Interviewer: The target is a GntR/FadR-family transcriptional regulator fused to a conserved membrane protein, a Bacillota homolog of B. subtilis YhcF. Its sequence, possibly just one domain, is: MSQHITKPVYQKIAIDIANRIVSGDFSVGMKLYGRSHLASQYKVSPETIRRAVAILNDMDIVKVEKGNGIIIESMDKCLEFIKKYKDTNSLTSLKAEIEELINSRNELEKRIDSITNELIDYSSRFSKTNPFIPFEFKIYDNLDVVGKRISETKFWQNTGATIIGIRRQGELILSPGPYATFKNNDVFIAIGDEGSYYRIKNFLYDDTK

The starting design is a 68-residue minibinder: STRAERLKAFGEFLARMLKAYDEQAEFYEKHKDEGSPEDREMWEHQLKIYYQYYLVLKKKYERLVAEQ

Predicted starting complex, target first:
């Protein structure tokens, strides 16, 4: 959802109601819910809804009746209002779209990093002469190894496995060495045989409290 | 994300692996005598297994390039 800097919330609500009328969610002659129901629906004060409805009423889009009844009067006036509003806010809409595109680009960059990390597994599984199968192990904050260096935990001595990488916050740290530490949310990548997998699992996760 | 783009990413990853190996091997040579003999054995084993794994991946990459 694009954010319109300096635009009053009640104007945004008036436009949203008009768009819903045009899209067929509300039909001409139909009674909208009262101000308190609309306030709950849009999560704003009843005063904010009153101002939004006042705009629609002033434009002859709706008519306000006693007892908080709001009747939809004209599709043509609704379309007029929407066109007028869009012309006024086109630059703001373009700025919001640019922000969305930047966010999408950042997400794509994160996915590229993830795919790069997965290429190790892909290549290992396609080679029948590859004696090494990588195993990935996530580090949770309750594990005894958290905060300790790899060497300090005697990881290799207890598991027979070789740590070749750490995936940390979207980054892959390769050949981390013995002084690298276990941190919460890390994914460690280790090479070993099938027995190493179970030894790693037991070493990391099988601690009694 | 074509085959060519994925293959280029694979080659770039192999370059990163080799650079990381070279840096860790240099660090090991400078610091290998500061730890226990067990620490030294672990470092040597980790470097050896890492490099052997890199060679397996490099061989796979070279085959995929040749099939292009």
């Amino acid at each position: 959802m694009s954010q319109h800097i300096t635009k009053p919330v009640y104007q945004k609500i008036a436009i949203d109601i008009a768009n819903r009328i045009v899209s067929g969610d509300f039909s001409v002659g139909m009674k909208l819910y009262g101000r308190s129901h609309l306030a709950s629906q849009y999560k704003v004060s009843p005063e904010t809804i009153r101002r939004a409805v006042a705009i629609l009423n002033d434009m002859d889009i709706v008519k306000v009746e006693k007892g908080n009844g709001i009747i939809i009067e004209s599709m043509d006036k609704c379309l007029e209002f929407i066109k007028k509003y869009k012309d006024t806010n086109s630059l703001t809409s373009l700025k919001a779209e640019i922000e969305e595109l930047i966010n999408s680009r950042n997400e794509l960059e994160k996915r590229i990093d993830s795919i790069t990390n997965e290429l190790i597994d892909y290549s290992s599984r396609f080679s029948k002469t590859n004696p090494f199968i990588p195993f990935e192990f996530k580090i949770y904050d309750n594990l005894d190894v958290v905060g300790k260096r790899i060497s300090e935990t005697k990881f290799w001595q207890n598991t027979g496995a070789t740590i070749i990488g750490i995936r940390r916050q979207g980054e892959l740290i390769l050949s981390p060495g013995p002084y690298a530490t276990f941190k919460n949310n890390d994914v460690f990548i280790a090479i070993g045989d099938e027995g190493s997998y179970y030894r790693i699992k037991n070493f990391l996760y099988d601690d009694t409290k | 994300s074509t085959r060519a783009e994925r293959l280029k990413a694979f080659g770039e990853f192999l370059a990163r692996m080799l650079k990381a190996y070279d840096e860790q091997a240099e660090f090991y040579e400078k610091h290998k005598d500061e730890g226990s003999p067990e620490d030294r054995e672990m470092w040597e084993h980790q470097l050896k297994i890492y490099y052997q794994y890199y060679l397996v991946l490099k061989k796979k990459y070279e085959r995929l390039v040749a099939e292009q």

Where does it sit?

Designer: Its two helices cover target strands bearing Thr162, Ile164, Leu174 and Ile191, along with the target's helical Trp156 and its loop from Ser175 to Tyr179. Every structure and outcome here is predicted by a model, and none is measured. Each step alters the incumbent, the best design so far.

Interviewer: What would you expect from phenylalanine in place of His45 and methionine in place of Gln46, both on the binder's second helix? His45 hydrogen-bonds to target Trp156 and Thr162, and Gln46 touches that threonine.

Designer: Much weaker binding is predicted, so the starting design stays. The model finds no reliable placement for the binder. Losing histidine's hydrogen bonds may be responsible, but the swaps cannot be separated.

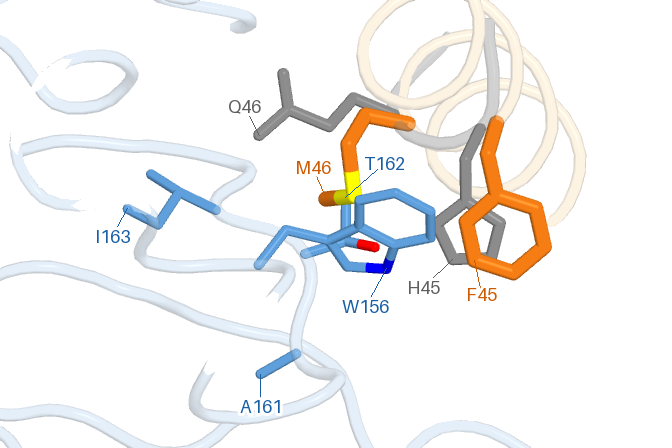
Phe45 and Met46 overlaid on the earlier pose near target Trp156 and Thr162, with old side chains gray, new ones orange and target residues blue. The close-ups each come from a single predicted structure, whose polar contacts are dashed; the text follows the consensus of the predictions, so the two can differ.

Interviewer: Where does aspartate in place of Gln46, alone against target Thr162, land relative to the incumbent?

Designer: Above it in the predictions, so Asp46 is kept. It still touches Thr162 and the binder shifts, but the contacts don't explain the gain.

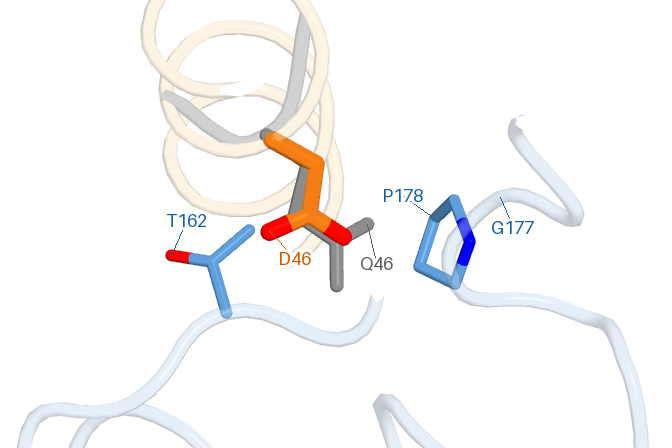
Aspartate in place of Gln46, near target Thr162 and Pro178.

Interviewer: Tyr50 rests against target Ile164 and Ser175. Which way, if any, would phenylalanine in its place move binding?

Designer: Predicted binding stays about level, and Tyr50 remains. Phenylalanine keeps both contacts and adds target Leu174, while binder Asp46 leaves target Thr162. The hydroxyl seems dispensable.

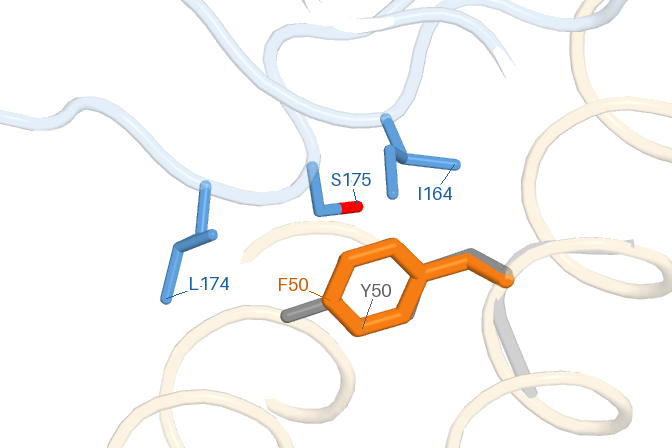
Phenylalanine in place of Tyr50, near target Ile164, Leu174 and Ser175.

Interviewer: Glu38 forms a salt bridge with target Lys154. Does serine in its place tighten or loosen the modelled complex?

Designer: Neither, appreciably, so Glu38 stays. Serine makes no lasting contact, suggesting that the charge pair contributes little.

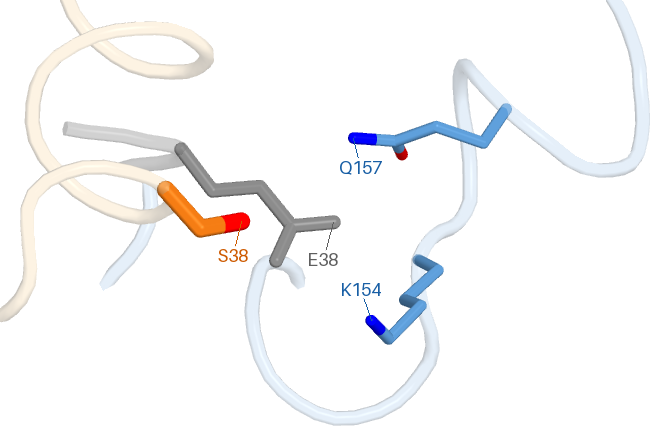
Serine in place of Glu38, near target Lys154 and Gln157.

Interviewer: What would you expect from tyrosine in place of Gln24 and glutamate in place of Asp39? Gln24, on the first helix, hydrogen-bonds to the backbone of target Ser175, and Asp39 touches target Tyr179.

Designer: Weaker binding is predicted, so neither is kept. The binder shifts, Tyr24 lies against target Gly177 and Pro178, and Glu39 hydrogen-bonds to Tyr179. The lost backbone bond may outweigh these contacts, though either swap could be responsible.

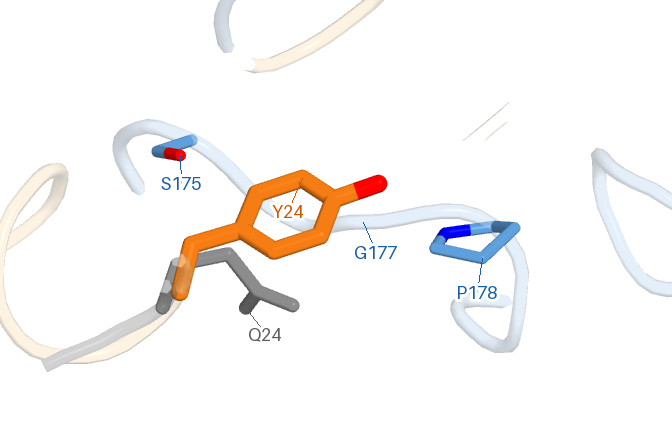
Tyrosine in place of Gln24, near target Ser175, Gly177 and Pro178.

Interviewer: Leu47 grazes target Ser175, and Tyr50 meets target Ile164 and Ser175. Where does the design land with isoleucine in place of Leu47 and phenylalanine in place of Tyr50?

Designer: On par in the model, so the incumbent stands. In a shifted pose, Ile47 has no stable partner and Phe50 again adds target Leu174. Both swaps are conservative, which may explain the tolerance.

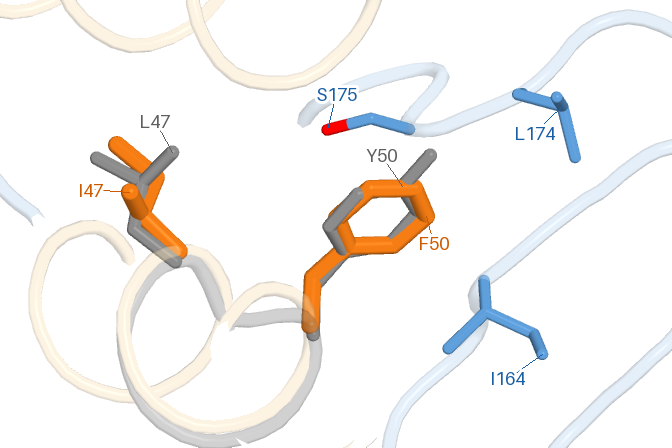
The swaps to Ile47 and Phe50, near target Ile164, Leu174 and Ser175.

Interviewer: On the first helix, Arg16 brushes target Leu172 and Leu174, and Ala20 sits against the latter. Which way would tryptophan in place of Arg16 and glutamate in place of Ala20 move binding?

Designer: Sharply downward, the model predicts, and both are dropped. No dependable pose emerges. Pressing a charge against leucine is plausibly costly, but tryptophan's bulk could also matter.

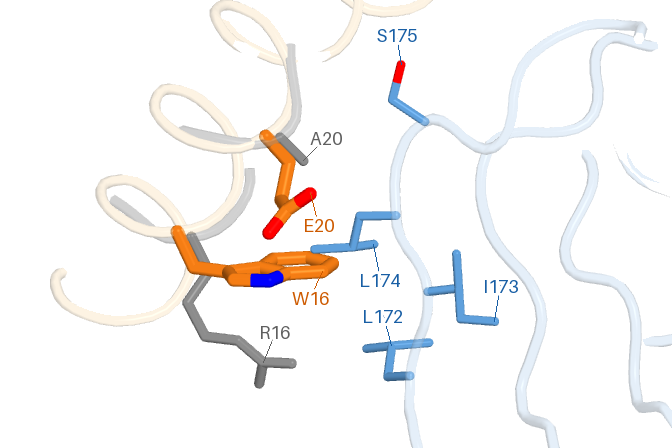
Trp16 and Glu20 overlaid on the earlier pose near target Leu172 and Leu174.

Interviewer: Met42 contacts target Ile150 and Ser151. Does isoleucine in its place tighten or loosen the modelled complex?

Designer: It tightens the modelled complex, and Ile42 joins the incumbent. It touches target Ser151 and Gln157. A shorter, branched side chain may fit here with less flexibility to lose.

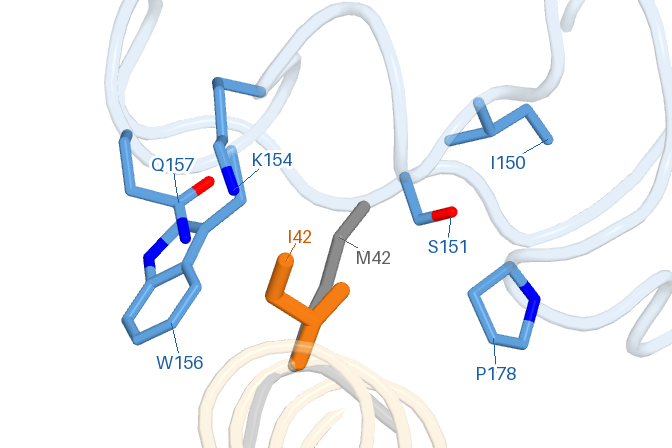
Isoleucine in place of Met42, near target Ser151, Trp156 and Gln157.

Interviewer: What would you expect from tryptophan in place of Asp39, which lies against target Tyr179?

Designer: Predicted binding is far weaker, so Asp39 stays. Tryptophan still touches Tyr179, as binder Phe27 now does, but binder Ile42 loses target Ser151. The large ring may disturb the neighbouring fit.

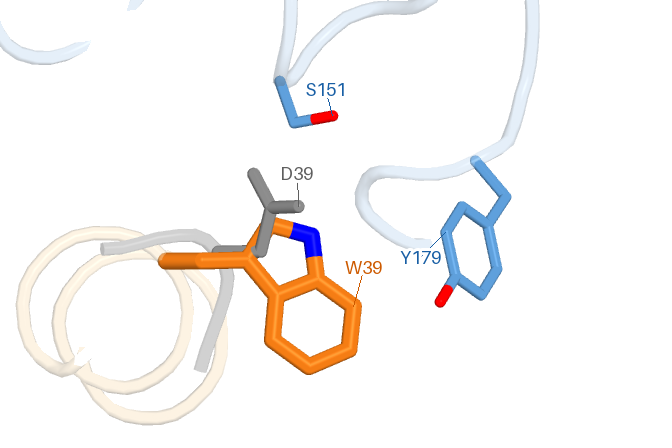
Tryptophan in place of Asp39, near target Ser151 and Tyr179.

Interviewer: Where does tryptophan in place of Tyr50, with alanine in place of Val56, land? Tyr50 covers target Ile164 and Ser175, and Val56 meets target Phe132.

Designer: Below the incumbent in the predictions, so neither carries forward. Trp50 adds target Leu174 and a hydrogen bond to Ile164's backbone, while Ala56 touches target Phe126 and Phe132. Binder Asp46 loses target Thr162, but the contacts offer no clear explanation.

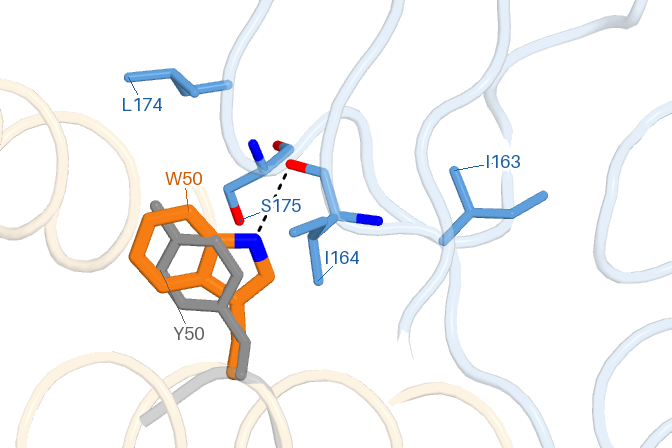
Tryptophan in place of Tyr50, near target Ile164, Leu174 and Ser175.

Interviewer: In what direction would binding move with tyrosine in place of Leu47, which only skims target Ser175?

Designer: Downward, by prediction, so Leu47 remains. Tyrosine finds no consistent partner, and binder His45 loses its hydrogen bond to target Trp156. The extra bulk may unsettle that bond indirectly.

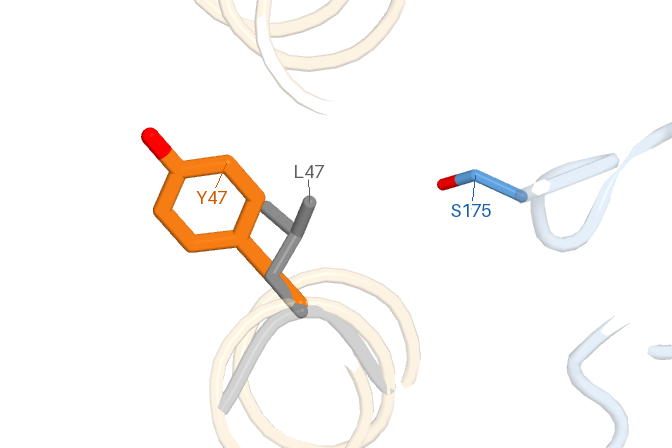
Tyrosine in place of Leu47, near target Ser175.

Interviewer: Tyr21 scarcely reaches target Ser175, and Gly35, in the loop between the helices, just brushes target Tyr179. Do histidine in place of Tyr21 and methionine in place of Gly35 tighten or loosen the modelled complex?

Designer: They are predicted to tighten it, and both are kept. His21 stays peripheral, while Met35 and binder Phe27 settle against Tyr179. Binder Arg16 and Gln24 also nestle against target Leu174 and Ser175, respectively. Nonpolar cover for the target's tyrosine ring may help, though this step isolates neither swap.

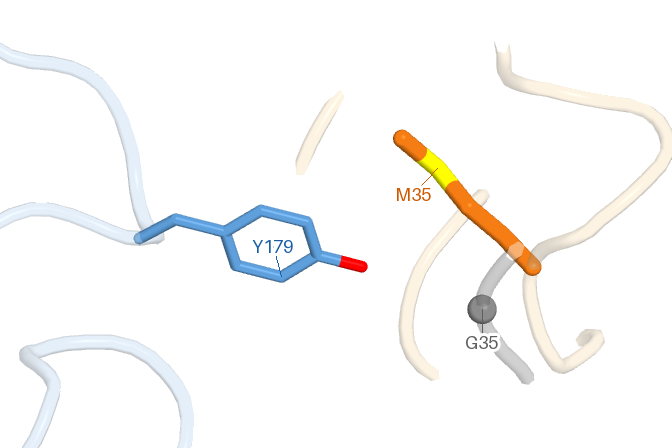
Methionine in place of Gly35, near target Tyr179.

Interviewer: What would you expect from alanine in place of Phe13 and valine in place of Tyr53? Phe13 covers target Leu172 and Leu174, and Tyr53 covers target Phe132, Ile164 and Ile191.

Designer: They are predicted to weaken binding, so both rings stay. Ala13 touches target Ile115 instead of the leucines, Val53 loses Ile164, and binder Ile49 loses Ile191. Smaller side chains at either position or both likely leave this hydrophobic surface underfilled.

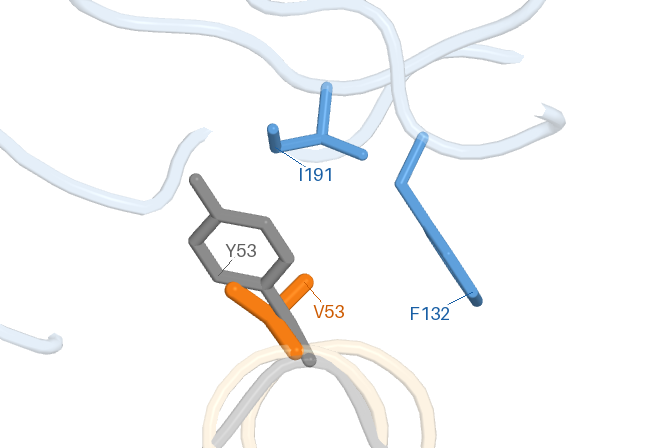
Valine in place of Tyr53, near target Phe132 and Ile191.

Interviewer: Ile42 now touches target Ser151, Trp156, Gln157 and Pro178. Where does valine in its place land?

Designer: About level in the model, and Ile42 stays. Valine keeps only Trp156 and Pro178, suggesting that a compact, branched side chain against those rings suffices.

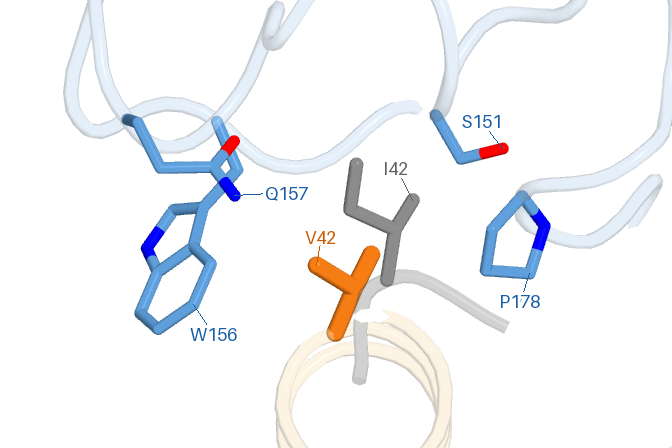
Valine in place of Ile42, near target Trp156 and Pro178.

Interviewer: Gln24 bonds to the backbone of target Ser175, and Met35 leans on target Tyr179. Which way would glutamate in place of Gln24 and serine in place of Met35 move binding?

Designer: Downward in the prediction, so the incumbent holds. Glutamate, lacking glutamine's hydrogen-bond donor, loses the backbone bond. Ser35 hydrogen-bonds to Tyr179, but binder Phe27 leaves that ring. Either loss could account for the decline.

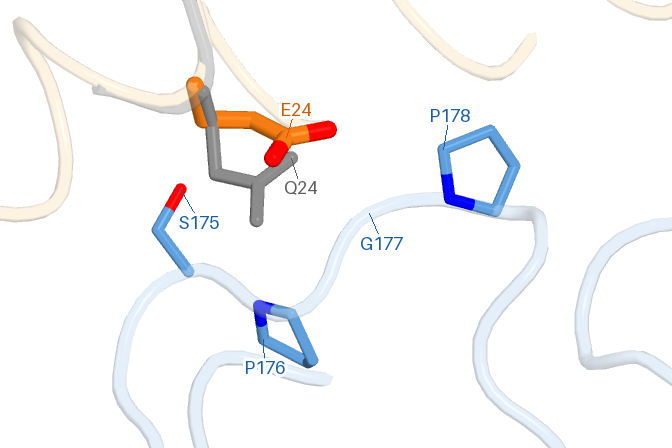
Glutamate in place of Gln24, near target Ser175 through Pro178.

Interviewer: Does phenylalanine in place of Tyr53, against target Phe132, Ile164 and Ile191, tighten or loosen the complex?

Designer: Neither; the modelled complex is essentially unchanged, and Tyr53 stays. Phenylalanine keeps the same partners, so the ring probably matters more than its hydroxyl.

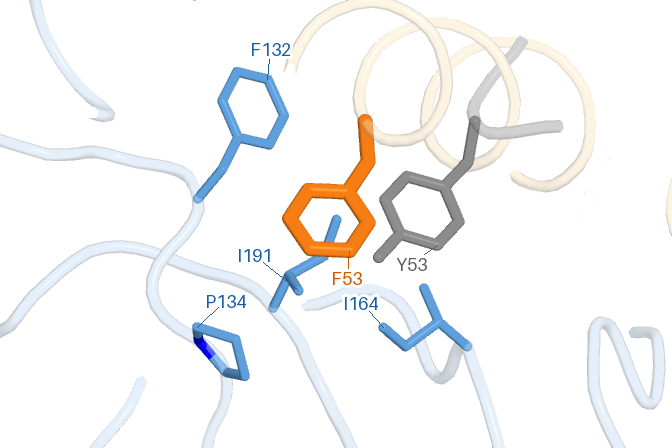
Phenylalanine in place of Tyr53, near target Phe132, Ile164 and Ile191.

Interviewer: Which design comes out best overall?

Designer: The one carrying His21, Met35, Ile42 and Asp46, predicted to be far better than the start, with a confidently modelled interface: STRAERLKAFGEFLARMLKAHDEQAEFYEKHKDEMSPEDREIWEHDLKIYYQYYLVLKKKYERLVAEQ

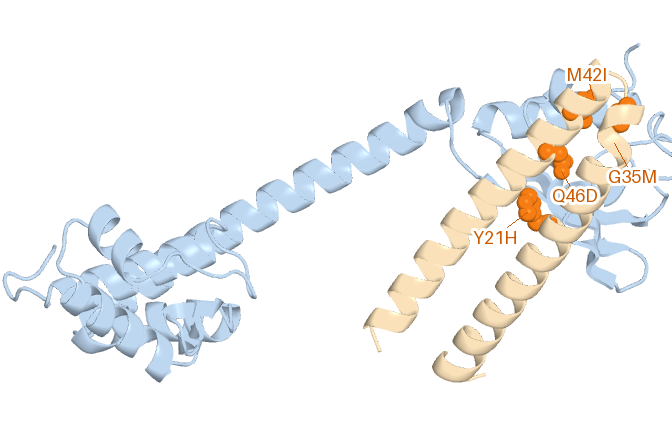
The final complex, with the target pale blue, the binder pale orange and side chains that differ from the start as orange spheres.

Interviewer: What does this target want from a binder?

Designer: The predictions favor hydrophobic cover over its strands, supplied by binder Phe13, Ala20, Ile49, Tyr50 and Tyr53, with phenylalanine serving about as well at 50 or 53. They favor a branched, nonpolar residue at 42 against target Trp156 and Pro178, and aspartate over glutamine at 46. Met35, judged only alongside His21, joins Phe27 in covering target Tyr179. The polar links that appear worth keeping run from His45 to target Trp156 and Thr162, and from Gln24 to the backbone of target Ser175, whereas Glu38's salt bridge seems optional.

They disfavor tryptophan at 39 and tyrosine at 47. Paired swaps also argue, less directly, against removing those polar links, shrinking the rings at 13 and 53, or combining Trp16 with Glu20 or Trp50 with Ala56. Extra contacts alone do not guarantee better predicted binding.